The starting design was an antibody Fv set against the ribosomal silencing factor RsfS from Dictyoglomus. Its long CDR-H3 loop lay across the target's strands and neighbouring helices, flanked by CDR-L1, CDR-H1 and CDR-H2. All structures and binding outcomes here were computed, not measured.

Target sequence: MNFLESKEKALRIARIVLEKKAENVIIIDVSQIPGLTDYLVICTGLTNTQRKAIQRSVEEEMEKLGFTPRGIEGREGTGWTLLDYYDLIVHIFSPRAREFYDLESLYENVPKITEF

Starting design: VH: EVQLVESGGGLVQPGGSLRLSCAASGFTFSFFGMNWVRQAPGKGLEWVGEIRKKSGKWTTHYAESVKGRFTISRDDSKNSLYLQMNSLKTEDTAVYYCARQIRFKLLAPVLGTNDDPWGQGTTVTVSS VL: DIVMTQTPLSLSVTPGQPASISCKSSQSLLNEFGIQFLNWVLQKPGQSPQRLIYEASYRLSGVPDRFSGSGSGTDFTLKISRVEAEDVGVYYCMQSYSPSTFGQGTKLEIK

A model of the two together, with the target as the first chain:
Amino acid sequence: MNFLESKEKALRIARIVLEKKAENVIIIDVSQIPGLTDYLVICTGLTNTQRKAIQRSVEEEMEKLGFTPRGIEGREGTGWTLLDYYDLIVHIFSPRAREFYDLESLYENVPKITEF
Amino acid sequence: EVQLVESGGGLVQPGGSLRLSCAASGFTFSFFGMNWVRQAPGKGLEWVGEIRKKSGKWTTHYAESVKGRFTISRDDSKNSLYLQMNSLKTEDTAVYYCARQIRFKLLAPVLGTNDDPWGQGTTVTVSS
Amino acid sequence: DIVMTQTPLSLSVTPGQPASISCKSSQSLLNEFGIQFLNWVLQKPGQSPQRLIYEASYRLSGVPDRFSGSGSGTDFTLKISRVEAEDVGVYYCMQSYSPSTFGQGTKLEIK
């Protein structure tokens, strides 16, 4: 049985995406606001190839920890991939898609973790 | 429950002014952009304008037919959306609806599935 | 402004039969991220409008699965697989790519 707190999962995934050279990695703590999850990990990959490598690394780490995703969303070439792990959602953006969706503006007054 | 309630409609003469309000409840108002849509008697729907957040700033856009005469604003502390209508014309006669903007499908895992709340409408009559 | 053109402007349908409404836009509604900025809105008699479909093909909450949207770029279709009496009203396509515009509306009636 895997007991890992939502925050610790988010921290581990943030470190994994940084190891893959993701840019502008942040964690948003949404546990106290209305929604379907507790933590968001948001990062940027410059190329489709890098974003796929980031995605694969997140999936491998979560599998080793015994966690299965509820769903994976995003299509090749759209610049956005989402990995839904229930209490944690990982967003992998291209630079243009991150600016367009502007998810961070929605949560600009919500606690963020930028050191991990 | 999610509700939008328009108010402030009435009879006004051409050249006059009127301010419509839209009171929101049952959701976090500051998370959503808003639309104004109108319907002249016996006619179809016409988009009037919007207010939405872009790069942390509330930005407005208007239909050409109302530019320079109508102003959309909001007060998040009062959960209220406003439409200031100046230099009114007879062709502005309509039922005015406020509607909450929906979010992209790809945000559903974060924010849930989309609802489509609209108000009941408020009637503006511009007549001599 | 993007012009939205609907056909037909009126439909009379026997209950249980399918219905189809076409919408054409004067320019593409597809952006670089694969989003189709096309919506379908229904106004039932005496009621406020309600959106049925967004992003060309996704149903809003509570919309029956007999409603389906399809199409890409400039050509879009709303289909009702089996028309019911409650489906009576005026159907609008609406683009949300730039300053929003509606089509003329398609009135659906029961024969």

Numbering runs sequentially along each chain. In CDR-H3, heavy-chain Phe104 rested on the target's Phe100 and Tyr101, Leu106 and Leu107 on its Trp80, Pro109 on its Leu82, and Val110 on its Leu40 and Ile89. Heavy-chain Phe31 met target Ile33 and Leu106, and heavy-chain Lys53 formed a salt bridge with target Glu108. Light-chain Glu32 paired with target Arg96, while light-chain Phe33 and Ile35 gathered around target Phe100.

## Candidate 1: heavy-chain F104Y

Heavy-chain F104Y came out about level with the starting design in the prediction. Tyrosine lay against target Phe100 and Tyr101 just as phenylalanine had, and its extra hydroxyl found no hydrogen-bond partner on the target. The starting design remained the current lead.

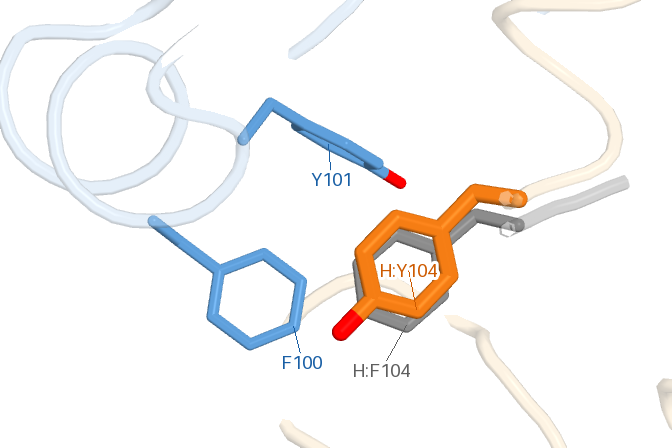
Heavy-chain F104Y beside target Phe100 and Tyr101, with the old side chain in gray, the new one in orange and target residues in blue. In every panel, a dashed line is a polar contact in that particular model; the discussion ignores those that don't recur across predictions.

## Candidate 2: heavy-chain P109L, light-chain G34E/F37Y

Combining heavy-chain P109L with light-chain G34E/F37Y put the design ahead in the prediction. Light-chain Gly34 had made no lasting contact, but glutamate formed a salt bridge with target Arg75 and leaned on Thr78. Heavy-chain residue 109 moved from target Leu82 to Glu73, and its neighbour Val110 picked up target Leu103. Light-chain residue 37 only grazed target Phe100, before and after.

The new charge pair is a plausible source of the gain, though no edit was tested alone. All three were carried forward in the current lead.

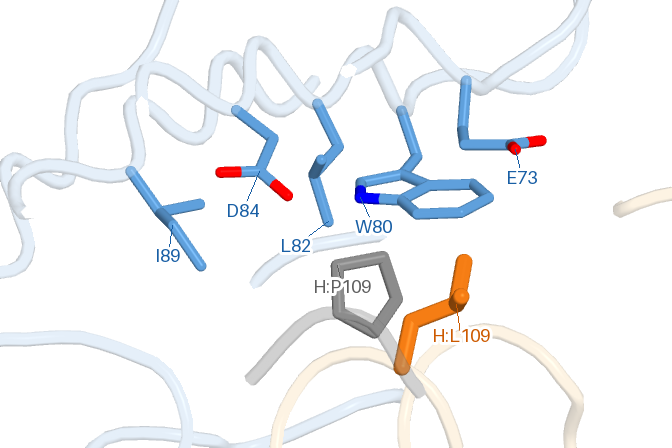
Heavy-chain P109L among target Glu73, Trp80, Leu82, Asp84 and Ile89.

## Candidate 3: heavy-chain F104P

With heavy-chain F104P, the prediction fell behind the current lead. Proline kept contact with target Tyr101 but not Phe100, and heavy-chain Val110 shifted from target Leu103 to His91. Proline restricts the backbone and lacks an amide hydrogen, so the cost may have come from an altered loop shape more than from the missing aromatic ring.

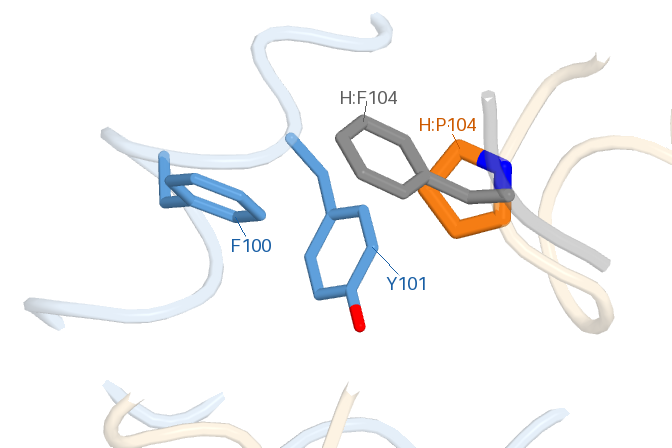
Heavy-chain F104P next to target Phe100 and Tyr101.

## Candidate 4: heavy-chain K105H/L109P, light-chain E34G

Heavy-chain K105H/L109P with light-chain E34G came out behind. Two of these edits restored starting residues: light-chain Gly34 gave up the salt bridge to target Arg75, and heavy-chain Pro109 left target Glu73 for Leu82 and Asp84. At heavy-chain position 105, lysine's salt bridge to target Glu73 became a hydrogen bond from histidine, which is usually uncharged. Losing two charge pairs probably hurt, although their effects cannot be separated from the proline's.

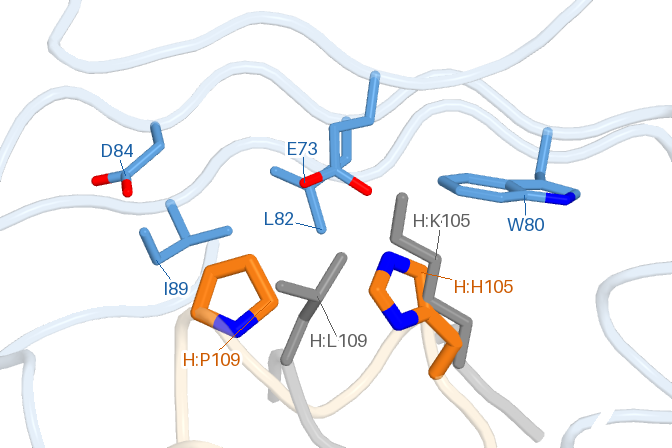
Heavy-chain K105H/L109P with target Glu73, Trp80, Leu82, Asp84 and Ile89.

## Candidate 5: heavy-chain L107V

Heavy-chain L107V left the prediction essentially unchanged and was not kept. Leucine had only brushed target Leu103 and Leu106, and the shorter valine made no persistent contact, so there seems to have been little to lose. Elsewhere, the backbone of heavy-chain Gly56 gained a hydrogen bond to target Ser105.

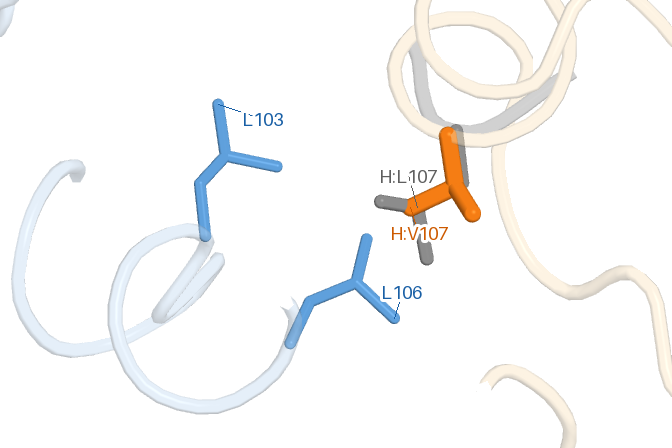
Heavy-chain L107V near target Leu103 and Leu106.

## Candidate 6: heavy-chain S55N

The prediction for heavy-chain S55N roughly matched the current lead, which stayed in place. Serine had been at the edge of contact with target Asp102, whereas asparagine hydrogen-bonded to it through the binder's backbone. Such a bond may add little when water can satisfy the same groups.

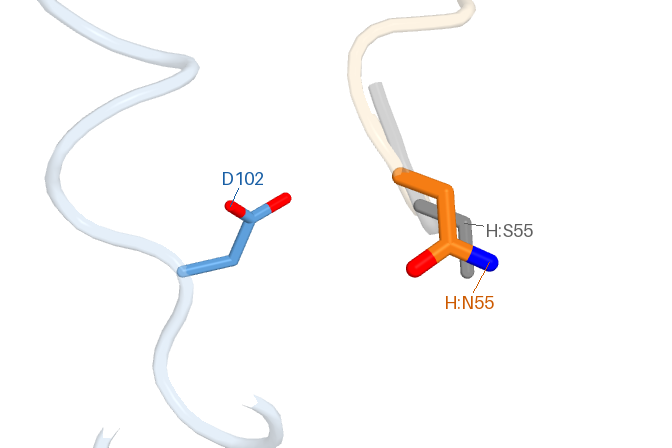
Heavy-chain S55N beside target Asp102.

## Candidate 7: light-chain E32D

Light-chain E32D finished about even with the current lead. Aspartate is one carbon shorter than glutamate, yet it preserved the salt bridge to target Arg96, perhaps because arginine's long, flexible side chain can adjust to either acid. Glutamate was retained.

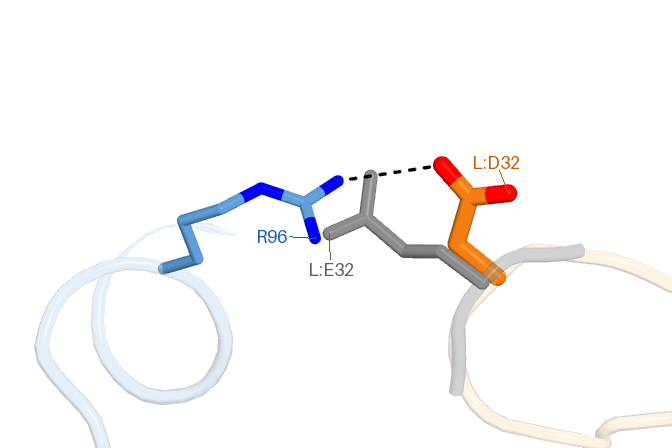
Light-chain E32D beside target Arg96.

## Candidate 8: heavy-chain K53F

Heavy-chain K53F landed behind in the prediction. Lysine had donated a hydrogen bond to the backbone of target Ser105, while phenylalanine could only rest against that residue. The edit also removed a positive charge near target Glu108, the lysine's partner in the starting design. This polar patch appears to suit an amine better than a hydrophobic ring.

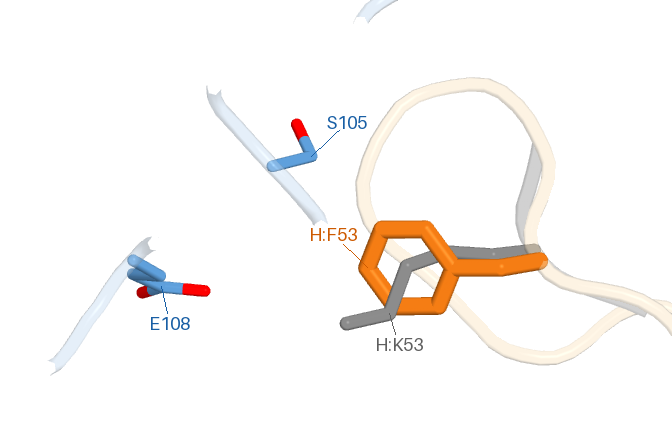
Heavy-chain K53F with target Ser105 and Glu108.

## Candidate 9: heavy-chain F104M

Heavy-chain F104M made no appreciable difference to the prediction and was set aside. Flexible methionine covered the same two target rings, Phe100 and Tyr101, that phenylalanine had. This suggests that the position did not depend on aromatic stacking.

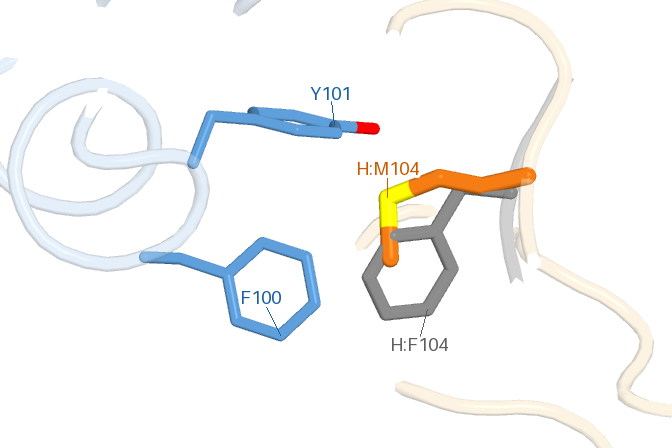
Heavy-chain F104M alongside target Phe100 and Tyr101.

## Candidate 10: heavy-chain K53E/K105H, light-chain F33V

The candidate carrying heavy-chain K53E/K105H and light-chain F33V trailed the current lead. Heavy-chain Glu53 lost lysine's hydrogen bond to target Ser105 and found no replacement. Heavy-chain His105 touched target Trp80 but held Glu73 by a hydrogen bond instead of a salt bridge.

Light-chain Val33 still reached target Ala97 and Phe100 but no longer Arg96, and light-chain Glu32 exchanged its salt bridge with that arginine for a backbone hydrogen bond. With several polar contacts disturbed together, no single edit can take the blame.

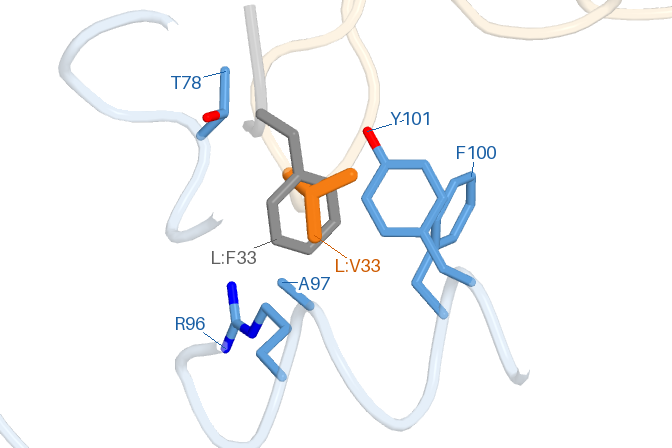
Light-chain F33V among target Thr78, Arg96, Ala97, Phe100 and Tyr101.

## Candidate 11: heavy-chain K53A

Heavy-chain K53A came out behind in the prediction. Alanine could not supply lysine's hydrogen bond to the target's Ser105 backbone. Heavy-chain Gly56 also lost its bond to target Asp102, and heavy-chain Val110 lost target Leu103. A new salt bridge from heavy-chain Lys54 to target Glu108 evidently did not compensate. Since both a large and a small nonpolar replacement fell behind, lysine's long reach and charged tip probably mattered.

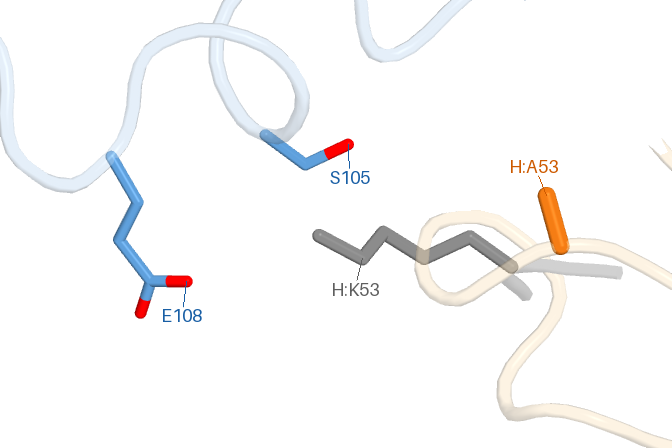
Heavy-chain K53A with target Ser105 and Glu108.

## Candidate 12: heavy-chain F31E/L106T/L107F

The prediction placed heavy-chain F31E/L106T/L107F behind the current lead. Heavy-chain Phe31 had nestled against target Ile33, Leu106 and Tyr107, but glutamate only skimmed the leucine. In CDR-H3, Thr106 kept target Trp80 and added Tyr101, while Phe107 settled against the target's Tyr101, Leu103 and Leu106.

Putting a charge on a hydrophobic patch may have outweighed that extra packing. However, the CDR-H2 hydrogen bonds to target Ser105 and Asp102 also disappeared, so the cause remains uncertain.

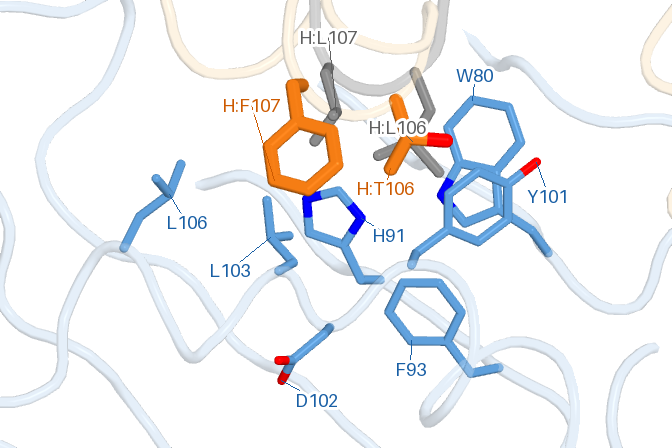
Heavy-chain L106T/L107F amid target residues including Trp80, Tyr101, Leu103 and Leu106.

## Candidate 13: heavy-chain G56P/L106K/V110I

Together, heavy-chain G56P/L106K/V110I dropped the design behind in the prediction. Heavy-chain Ile110 added target Trp80, Leu82 and His91 to valine's contact with Leu103. Heavy-chain Lys106 stayed on target Trp80, bonded to its backbone and reached Glu73. Proline, meanwhile, lost the backbone hydrogen bond that heavy-chain Gly56 had made to target Asp102. A strained CDR-H2 or a partly buried lysine could explain why the added contacts did not pay, but neither edit was isolated.

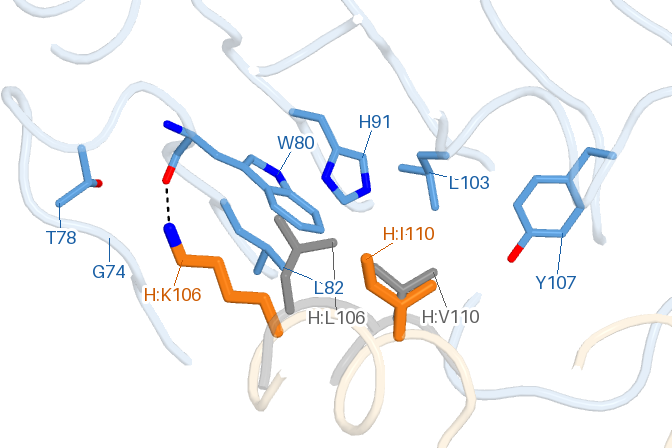
Heavy-chain L106K/V110I amid target residues including Trp80, Leu82, His91 and Leu103.

## Candidate 14: heavy-chain V110T

Heavy-chain V110T moved ahead in the prediction and became the current lead. Valine had rested on target Leu103. Threonine instead sat against target Leu40, His91 and Tyr107 and formed a hydrogen bond with the histidine. Nearby, heavy-chain Leu106 gained target His91, and heavy-chain Leu109 gained target Leu82.

Threonine has nearly valine's shape, with a hydroxyl replacing one methyl group. That probably suited a mostly hydrophobic site containing a polar histidine.

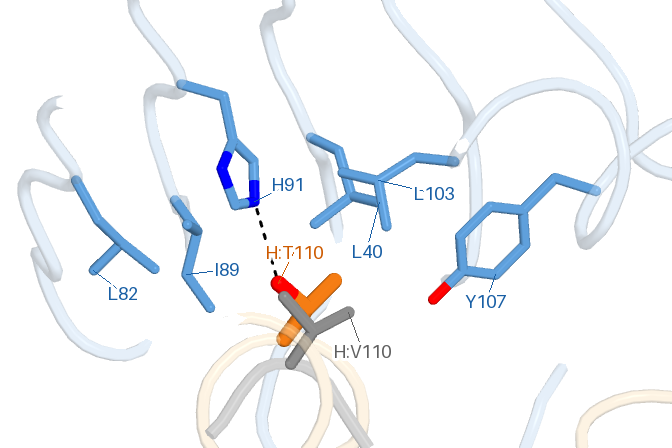
Heavy-chain V110T among target Leu40, Leu82, Ile89, His91, Leu103 and Tyr107.

## Candidate 15: heavy-chain G56K/W58Y/F104P

Against the updated lead, heavy-chain G56K/W58Y/F104P came out behind. Heavy-chain Lys56 lay against target Asp102 and replaced glycine's hydrogen bond there with bonds to the backbone of target Glu99 and Phe100. Neither aromatic residue at heavy-chain position 58 engaged the target, and heavy-chain Pro104 kept only target Tyr101.

Further away, heavy-chain Phe31 slipped off target Ile33 and Tyr107, and heavy-chain Lys53 lost its bond to target Ser105. Proline is a reasonable suspect given candidate 3, though the other edits may have contributed.

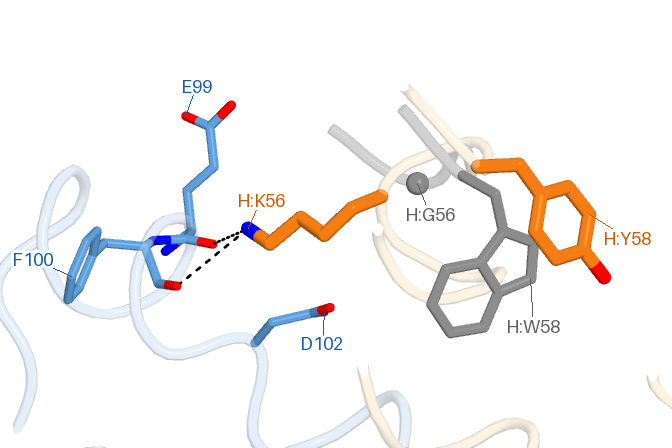
Heavy-chain G56K/W58Y near target Glu99, Phe100 and Asp102, with the old binder laid onto the new pose.

## Candidate 16: heavy-chain F104P

Heavy-chain F104P, now made alone in the lead containing V110T, fell far behind in the prediction. Proline again held target Tyr101 and released Phe100. Heavy-chain Lys53 stopped packing against target Ser105, and target Leu103 passed from heavy-chain Leu106 to Leu107. These modest shifts do not explain so large a drop, which may reflect proline's constraint on the loop backbone.

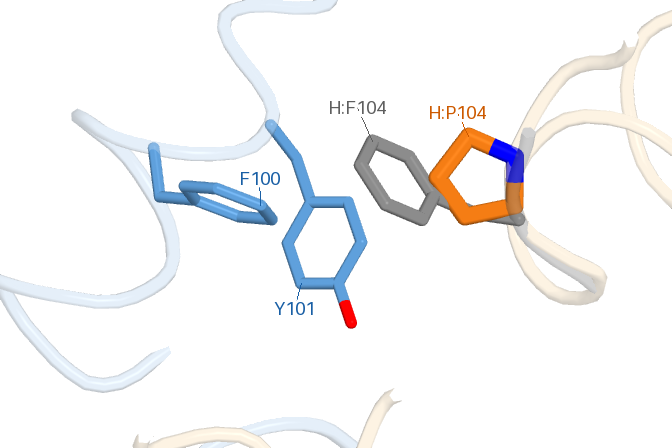
Heavy-chain F104P beside target Phe100 and Tyr101.

## Candidate 17: heavy-chain F104S

Heavy-chain F104S came out ahead in the prediction and was kept. Where phenylalanine had covered target Phe100 and Tyr101, serine merely brushed Tyr101. Light-chain Glu34 gained contact with target Gly77, while heavy-chain Gly56 lost its hydrogen bond to target Asp102.

The contacts offer no clear reason for the gain, though a small residue may have let the loop settle more comfortably. Because serine also gave up target Phe100, losing that contact is unlikely to explain the proline results.

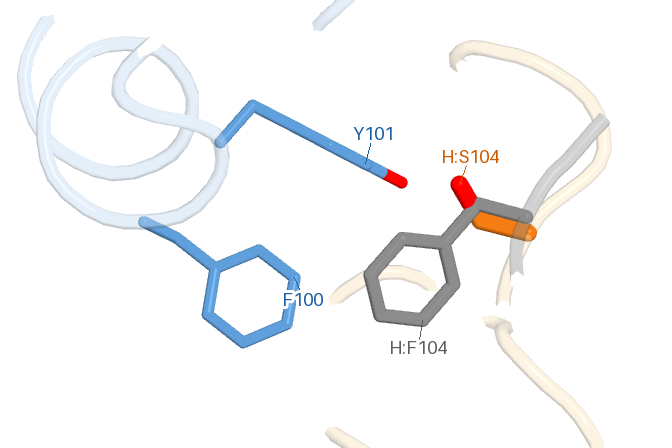
Heavy-chain F104S beside target Phe100 and Tyr101.

## The resulting design

Candidate 17 was the best design overall, carrying heavy-chain F104S/P109L/V110T and light-chain G34E/F37Y. It came out far ahead of the starting design in the prediction, with a confidently modelled interface.

Final design: VH: EVQLVESGGGLVQPGGSLRLSCAASGFTFSFFGMNWVRQAPGKGLEWVGEIRKKSGKWTTHYAESVKGRFTISRDDSKNSLYLQMNSLKTEDTAVYYCARQIRSKLLALTLGTNDDPWGQGTTVTVSS VL: DIVMTQTPLSLSVTPGQPASISCKSSQSLLNEFEIQYLNWVLQKPGQSPQRLIYEASYRLSGVPDRFSGSGSGTDFTLKISRVEAEDVGVYYCMQSYSPSTFGQGTKLEIK

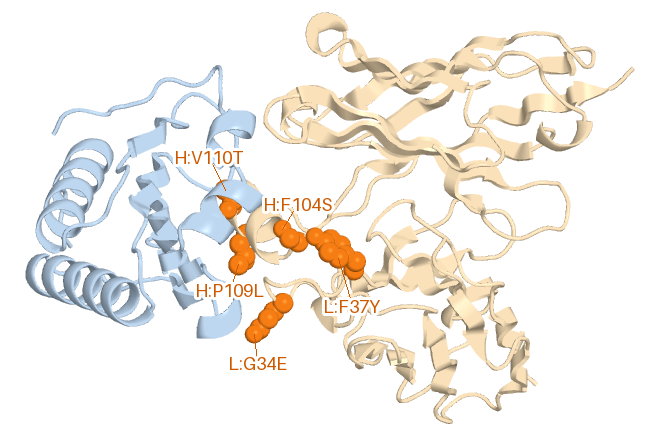
The whole final complex, with the target in pale blue, the binder in pale orange and side chains that differ from the start as orange spheres.

## What RsfS wants from a binder

The predictions favored a design with hydrophobic side chains on three target patches. Heavy-chain Leu106 and Leu109 covered the region around target Trp80, Leu82 and Phe93. Heavy-chain Phe31 met target Ile33, Leu106 and Tyr107, and light-chain Phe33 and Ile35 flanked target Phe100. Within this packing, heavy-chain position 110 did better with threonine, a small branched residue able to hydrogen-bond to target His91.

Complementary charges surrounded these patches. Heavy-chain Lys53 served target Ser105 and Glu108, and heavy-chain Lys105 paired with target Glu73. Light-chain Glu34 met target Arg75, and either acid at light-chain position 32 suited target Arg96. Of these, Lys53 had the clearest support from single edits.

At heavy-chain position 104, the predictions preferred serine to a bulky side chain and consistently disfavored proline. They also argued against replacing heavy-chain Lys53 and, less directly, against removing the salt bridges or putting a charge at heavy-chain position 31. Extra contacts alone were no guarantee of better predicted binding.